# Reshaping a nanobody against a nucleotidyl transferase domain protein

The target was a polymerase nucleotidyl transferase domain-containing protein from the PVC group.

Target sequence: MACEQAAAVYGESAMRLEELKKHTKRLCEEQHVRRLDLFGSRARHDARKGSDYDFVAEFEQLAPEEFGRYYFDLLHGLEDMLHAPVDLLTYEGIRKPALRENIERQRVKIYERQD

Starting nanobody, numbered sequentially along its chain: QVQLQESGGGLVQAGGSLRLSCAKSGRTSDIIITGWFRQAPGKEREFVAAIIYESDYTNYADSVKGRFTILRDKGMNTAYLQMNSLEPEDTAVYYCAAFLEPDDEPGRNNFWGQGTQVTVSS

A model of the two together, with the target as the first chain:
Amino acid sequence: MACEQAAAVYGESAMRLEELKKHTKRLCEEQHVRRLDLFGSRARHDARKGSDYDFVAEFEQLAPEEFGRYYFDLLHGLEDMLHAPVDLLTYEGIRKPALRENIERQRVKIYERQD
Amino acid sequence: QVQLQESGGGLVQAGGSLRLSCAKSGRTSDIIITGWFRQAPGKEREFVAAIIYESDYTNYADSVKGRFTILRDKGMNTAYLQMNSLEPEDTAVYYCAAFLEPDDEPGRNNFWGQGTQVTVSS
């Protein structure tokens, strides 16, 4: 991983989003992700230095025994790519309507599988 | 929050067995998935096993199927990785991870331990 590319990703908000989309594409494909959205302070552009990245994902229809593997592999891959803490939710795991509504209001699409 | 502490690593001869433990403390009742990962020197961290607590469904990396078993106690406080028929290629630092049910409050819902070293000699 090149330090220059990491610095460019962190240096500009618009560049960071496009680089984030590019860098997550292969990871999402490998981990059977149907959709990945950014939310929270990074999506609102009011993050402090060191703030977590907040993502919510929808996985392809997986056998129940496969979910844990792909969940943790996606989480680990995002943290490695970003060099920052990641909170990773799933749409199916959100049980409170207020949380879901809040995410939907602010989410920014990062990846969606093209079929 | 939740703290995870791995134990049970060590040096073992090829063909031998080890049992790793992941002791959990804090708000452990919200844990819904526990996983084990490993990282060998010079390699990327890789998935080993996971268990989904509500269903007890398990998943394993192909390289460990039939040799490793993930287990848990009924109280959600401890998970185990039973490792049998160990091979030198299993040498790595093993990490425990947990994912918690999301709630209303801001906060992290995934946690990792510090790791425990497993060394398998010929």
């Amino acid at each position: 991983m090149a330090c220059e590319q990491a610095a460019a990703v962190y240096g500009e908000s618009a560049m960071r989003l496009e680089e984030l989309k590019k860098h997550t594409k292969r990871l999402c494909e490998e981990q059977h992700v149907r959709r990945l959205d950014l939310f929270g302070s990074r999506a609102r552009h009011d993050a402090r230095k060191g703030s977590d990245y907040d993502f919510v994902a929808e996985f392809e229809q997986l056998a129940p025994e496969e979910f844990g593997r792909y969940y943790f592999d996606l989480l680990h891959g995002l943290e490695d790519m970003l060099h920052a803490p990641v909170d990773l939710l799933t749409y199916e795991g959100i049980r409170k309507p207020a949380l879901r509504e809040n995410i939907e209001r602010q989410r920014v699409k990062i990846y969606e599988r093209q079929d | 929050q939740v703290q995870l502490q791995e134990s049970g690593g060590g040096l073992v001869q090829a063909g031998g067995s080890l049992r790793l433990s992941c002791a959990k403390s804090g708000r452990t009742s919200d844990i819904i998935i526990t996983g084990w990962f490993r990282q060998a020197p010079g390699k990327e961290r890789e998935f080993v096993a996971a268990i989904i607590y509500e269903s007890d469904y398990t998943n394993y990396a192909d390289s460990v199927k039939g040799r490793f078993t993930i287990l848990r106690d009924k109280g959600m406080n401890t998970a185990y990785l039973q490792m049998n028929s160990l091979e030198p290629e299993d040498t790595a630092v093993y990490y425990c991870a947990a994912f918690l049910e999301p709630d209303d409050e801001p906060g992290r819902n995934n946690f990792w331990g510090q790791g425990t070293q497993v060394t398998v000699s010929s």

All structures and outcomes described here came from computation, and none was measured in an experiment.

## The CDR loops

The first step, T58H/D103I/R108Y, was predicted to be harmful. All three binder positions had been peripheral: T58 grazed the target's E65, D103 lay near its K96 and L99, and R108 brushed its E79 and the stretch from P85 to D87. The variant could not be placed reliably on the target, so contacts could not explain the loss. The starting design remained the parent, the best design so far and the base for the next step.

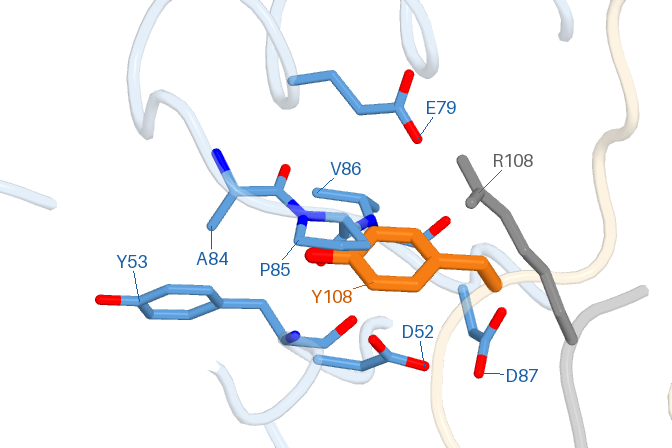
R108Y overlaid on the parent's pose near target E79, P85, V86 and D87, with the old side chain gray, the new one orange and target residues blue. The close-ups each come from a single predicted structure, whose polar contacts are dashed; only those that persist from model to model count as bonds in the text.

T58S/D103T/N110D was also predicted to be harmful. In the parent, N110 of CDR3 rested against target L75 and hydrogen-bonded to the backbone of target V86. Aspartate lacks asparagine's hydrogen-bond donor, which may have mattered, but with three substitutions and no trustworthy model of the complex, the cause stayed open.

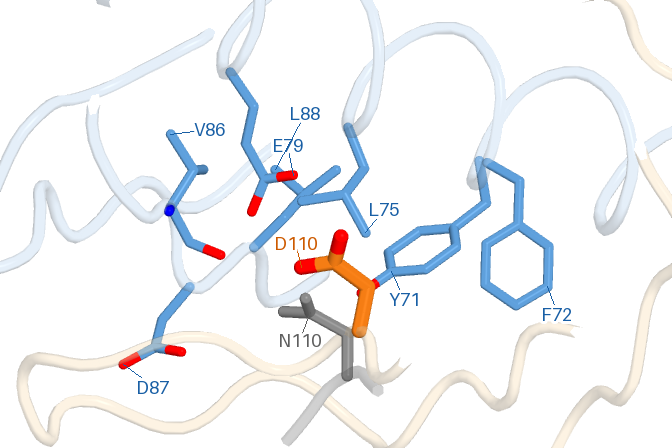
N110D superimposed on the parent's pose, with target Y71, L75, V86 and D87.

Next came I33M/Y57S, predicted to be very helpful. In CDR1, isoleucine had contacted F67, G68 and F72 on a target helix. Methionine traded G68 for Y71, suggesting that its longer, flexible side chain fitted better among these aromatic rings. In CDR2, serine kept tyrosine's contacts with target P64 and E65. Elsewhere, binder F99 reached target L89, and binder N109 and W112 gained hydrogen bonds to target D87 and E79, respectively. Neither substitution was tested alone, and both passed into the new parent.

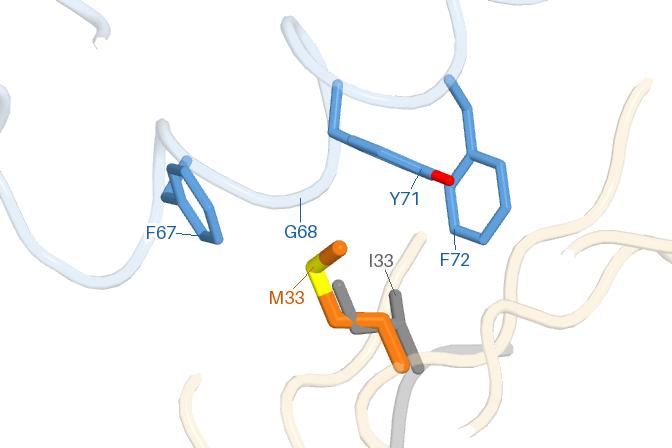
I33M beside target F67, G68, Y71 and F72.

## CDR3 and the target strand around D87

The prediction for N59T/R108H/N110F was strongly harmful. The parent's N59 and N110 had hydrogen-bonded to the target backbone at E65 and V86, respectively, while its R108 leaned on target D87. Removing both amide side chains could have cost those bonds, although the variant gave no dependable pose in which to check.

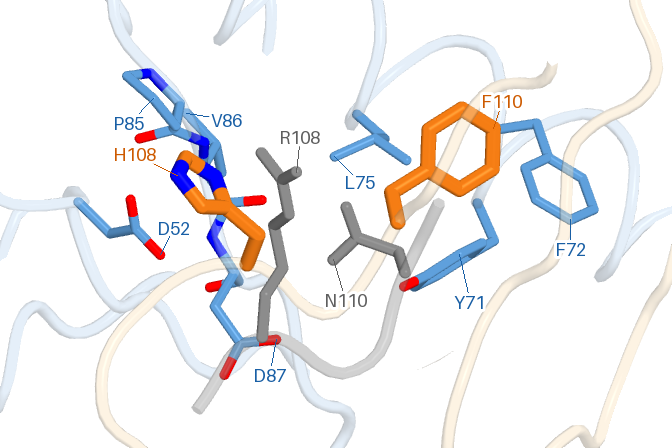
N110F and R108H mapped onto the parent's pose near target L75, V86 and D87.

F99L was predicted to be harmless but brought no gain, so the parent was kept. Leucine preserved phenylalanine's contact with target Y71 and gave up target L89, while binder S57 slipped away from target P64. An aromatic ring seemed dispensable at this CDR3 position.

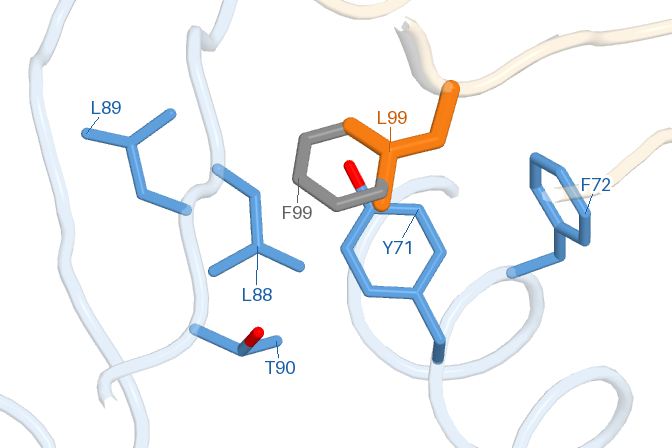
F99L with target Y71, F72, L88 and L89.

A98T/E101L/P102L came out as harmful in the predictions. Binder position 98 stayed at the fringe of target F72. The new L101 settled against target G93 and R95, but L102 only skimmed target L89, where proline had sat closely. Binder F99 lost L89 too, and binder R108 and N109 lost their contact and hydrogen bond with target D87. The loop appeared to have loosened from the strand, and the substitutions were dropped.

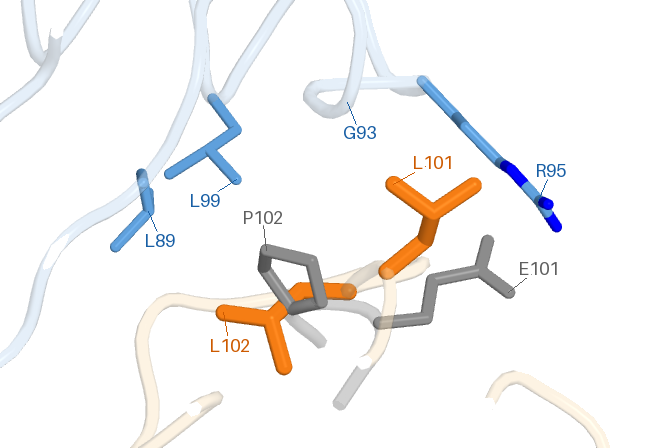
P102L and E101L near target L89, G93, R95 and L99.

On its own, P102I was predicted to be very harmful. Isoleucine still met target L89, but other contacts rearranged. Binder A50, F99 and R108 parted from target G68, L89 and D87, respectively, and binder E44 came near the like-charged target D80. New contacts with target F39 and the L88 backbone evidently did not compensate. A beta-branched side chain may have suited the loop's shape poorly, though the local contact alone did not explain so large a loss.

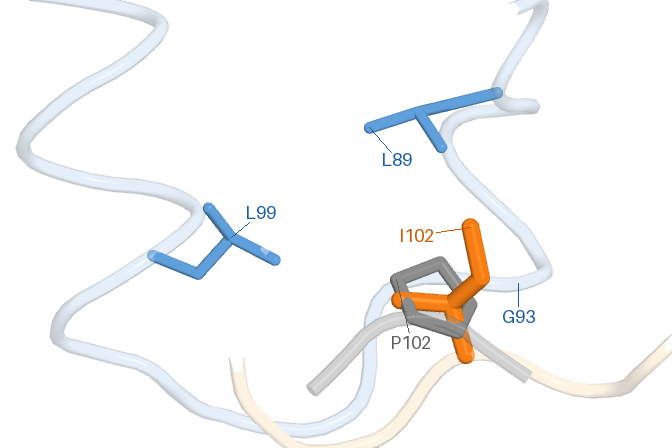
P102I alongside target L89, G93 and L99.

F99K was predicted to be helpful and joined the parent. Like leucine before it, lysine contacted target Y71 without reaching target L89, presumably using the hydrocarbon part of its side chain. Nearby, binder N110 exchanged its bond to the target V86 backbone for a hydrogen bond to Y71 and a backbone hydrogen bond to D87, while binder R108 left D87. Since leucine had been neutral, the benefit may have come from this reorganized polar network.

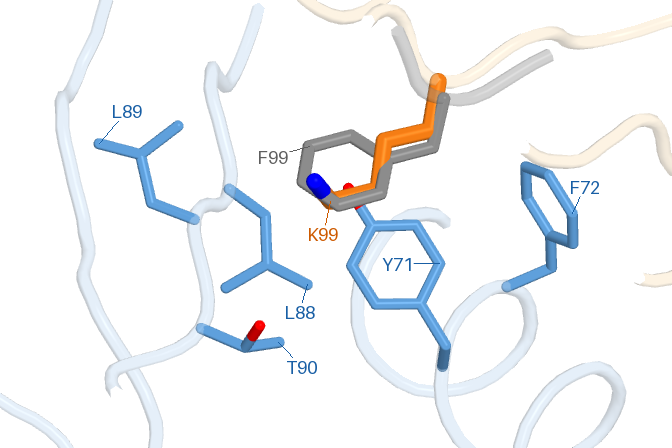
F99K among target Y71, F72, L88 and L89.

## The far end of CDR3

R108Y, now tried alone, was predicted to be harmful. In the current parent, the arginine formed a salt bridge with target D52. Tyrosine lay against target D52, P85 and D87 but offered no charge to this acidic patch, a plausible reason for the decline. CDR2 also lost contacts with target G68 and P64.

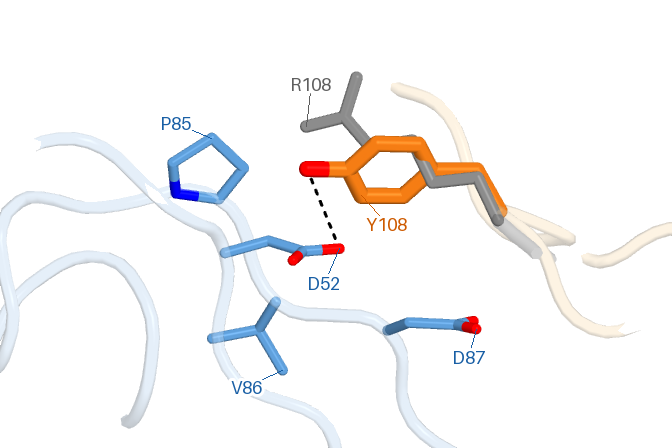
R108Y with target D52, P85, V86 and D87.

A strongly harmful prediction followed for N110T. The asparagine had touched target L75 and hydrogen-bonded to target Y71, to the L88 backbone and, through its own backbone, to D87. Threonine stayed against Y71 and L75 but made none of those bonds. This single substitution suggested that the site needed the reach and geometry of the amide, beyond a small polar residue to fill the space.

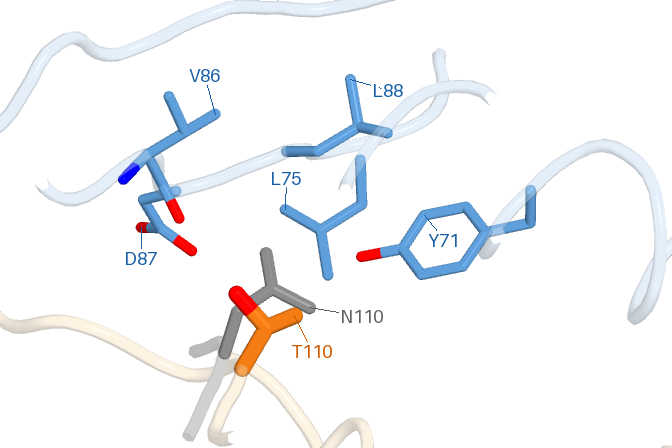
N110T amid target Y71, L75, D87 and L88.

I52V/S57Y/N110P was likewise predicted to be very harmful. Proline, which can donate a hydrogen bond from neither backbone nor side chain, retained only target L75. In CDR2, the shorter valine lost isoleucine's close fit against target F67 and G68, and tyrosine held target E65 without P64. The nanobody shifted its pose, and a new salt bridge from its R45 to target E79 did not rescue it.

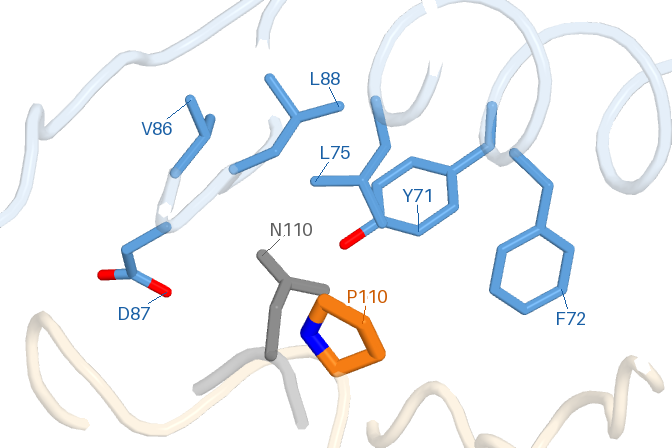
N110P surrounded by target Y71, L75, D87 and L88.

R108K kept the positive charge, yet was predicted to be harmful. Lysine left target D52 to form a salt bridge with target E79, a hydrogen bond to the V86 backbone and a contact with D87. Binder S57 also lost target P64. These contacts did not obviously look poorer, but together with the tyrosine result they implied that arginine's shape mattered as well as its charge. The parent kept R108.

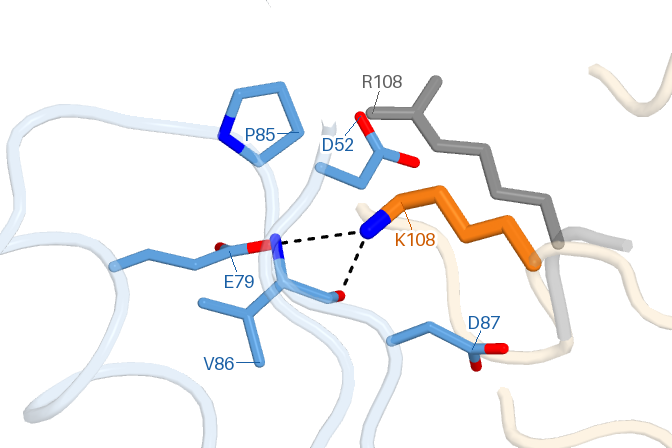
R108K with target D52, E79, V86 and D87.

## The middle of CDR3 and the aromatic helix

P102R/D103E/N109S was predicted to be helpful. Where proline had contacted only target L89, arginine stretched along target F39, L89 and L99 and formed salt bridges with D54 and D87. Its long stem and charged tip seemed well matched to a hydrophobic surface bordered by acids. Glutamate, longer than the aspartate it replaced, made a salt bridge with target K96, and serine preserved the hydrogen bonds to target D87. Binder E105 also engaged target F39 and R44. All three substitutions were carried forward, with their separate contributions unknown.

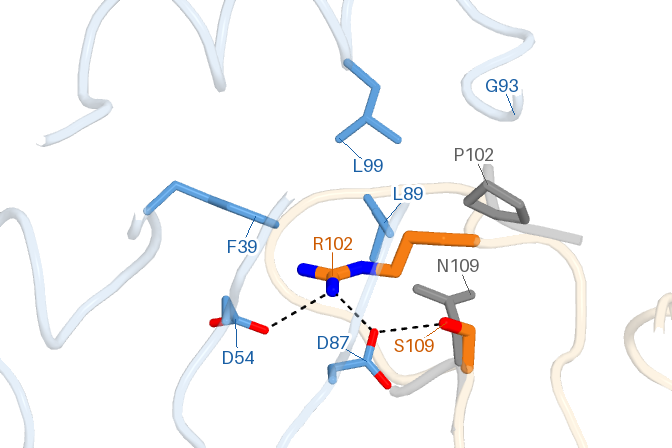
P102R and N109S near target F39, D54, D87, L89 and L99.

Against this new parent, M33A/K99R/G107S was predicted to be harmful. Alanine kept target F72 but could not reach F67 or Y71 as methionine had. Arginine held target Y71 and added a hydrogen bond to T90, while binder position 107 remained marginal. The thinner coverage of the aromatic helix was a likely cause, though it was not isolated.

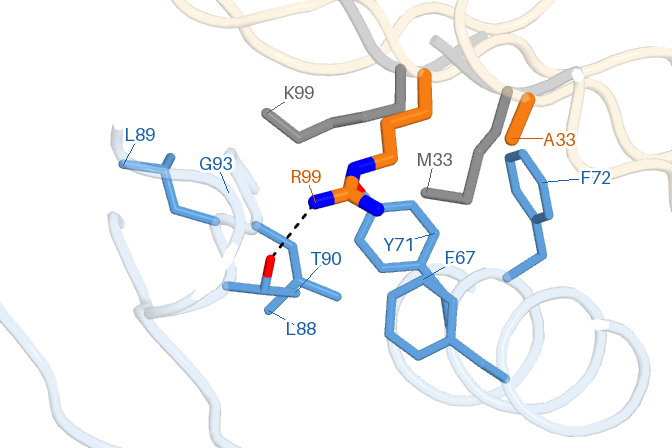
K99R and M33A with target F67, Y71, F72 and T90.

M33I/S57Y/R102P restored three starting residues, and the predicted effect was harmful. Isoleucine again touched target G68 in place of Y71, and tyrosine met the same target residues as serine. Proline kept target L89 but surrendered F39, L99 and the salt bridges to D54 and D87. The result agreed with the earlier gains without separating their causes.

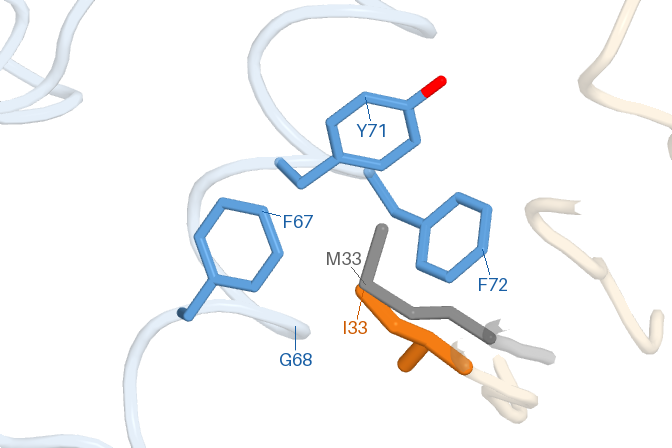
M33I next to target F67, G68, Y71 and F72.

The pair M33I/N110P was predicted to be severely harmful. No credible bound arrangement emerged, so the new contacts were unknown. In the parent, both M33 and N110 engaged target Y71, and replacing them together may have weakened the hold on the helix while also removing N110's bonds to the strand.

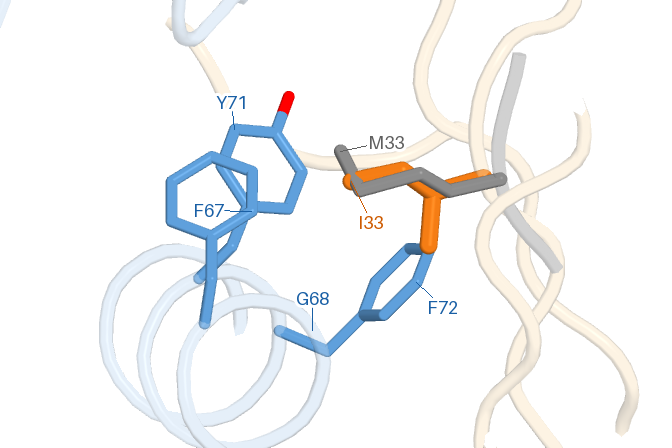
M33I placed on the parent's pose, with target F67, G68, Y71 and F72.

## The surface around target D87 and F39

G107N/S109Y was predicted to be highly harmful. Asparagine made only glancing contact with target D87. Tyrosine kept the backbone hydrogen bond to D87 and lay against that residue and target L89, but serine's side-chain bond was gone. Binder R102 also lost target F39, and binder E101 lost target R95. The bulky ring, the loss of a flexible glycine, or both may have distorted the loop.

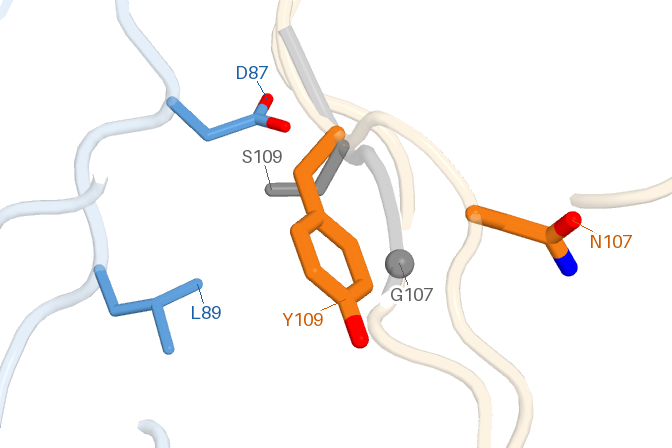
S109Y and G107N beside target D87 and L89.

T34S/E105I was predicted to be harmless, with no advantage over the parent, and was not adopted. Binder position 34 hardly met target F72 in either form. Isoleucine gave up glutamate's salt bridge with target R44, but removed a negative charge near target D54 and contacted target F39, L99, N102 and I103. Binder R108 also lost its salt bridge with target D52. The gains and losses may have roughly cancelled.

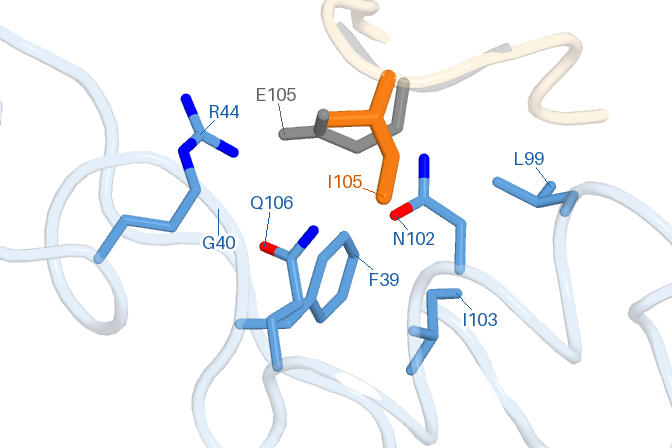
E105I among target F39, R44, L99, N102 and I103.

## The whole interface

The best design carried I33M/Y57S/F99K/P102R/D103E/N109S. It was predicted to be far better than the starting nanobody, and its interface was modelled with confidence.

Final sequence: QVQLQESGGGLVQAGGSLRLSCAKSGRTSDIIMTGWFRQAPGKEREFVAAIIYESDSTNYADSVKGRFTILRDKGMNTAYLQMNSLEPEDTAVYYCAAKLEREDEPGRSNFWGQGTQVTVSS

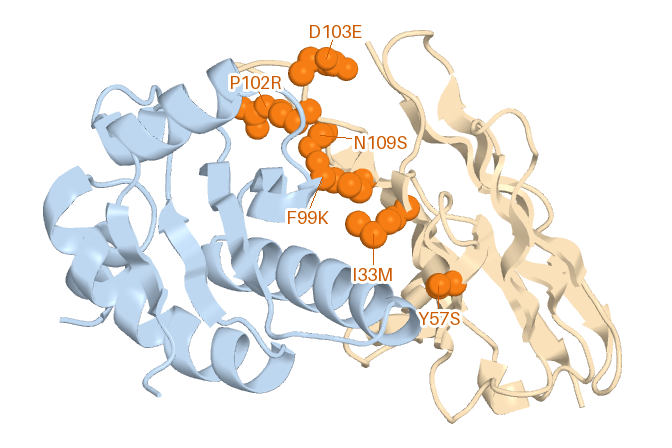
The final complex, with the target pale blue, the binder pale orange and side chains that differ from the start as orange spheres.

The predictions favored a binder that covered the target's aromatic helix, at F67, Y71 and F72, with hydrophobic side chains. Binder M33, F37, A50, I52 and A97 did this work, with S57 and N59 at the edge near target E65. Every step that replaced M33 fared worse, although each also changed something else. At binder position 99, lysine was preferred to phenylalanine, while leucine made no difference.

Along the target strand, the predictions favored compact hydrogen-bonding residues. Binder N110, linking target Y71 to D87 and L88, had the strongest support: threonine alone was very harmful, and no combination that replaced the asparagine held up. Serine or asparagine at binder position 109 could bond to target D87. Around these anchors, the preferred design offered complementary charges, with R102 reaching target D54 and D87, E103 facing target K96, and R108 beside target D52. Binder position 105 appeared more forgiving, accepting glutamate or isoleucine.

The predictions argued against giving up the amide at binder position 110, putting isoleucine at 102, or exchanging arginine for lysine or tyrosine at 108. Less directly, they also discouraged shortening the side chain at 33 and adding bulk at 107 and 109 together.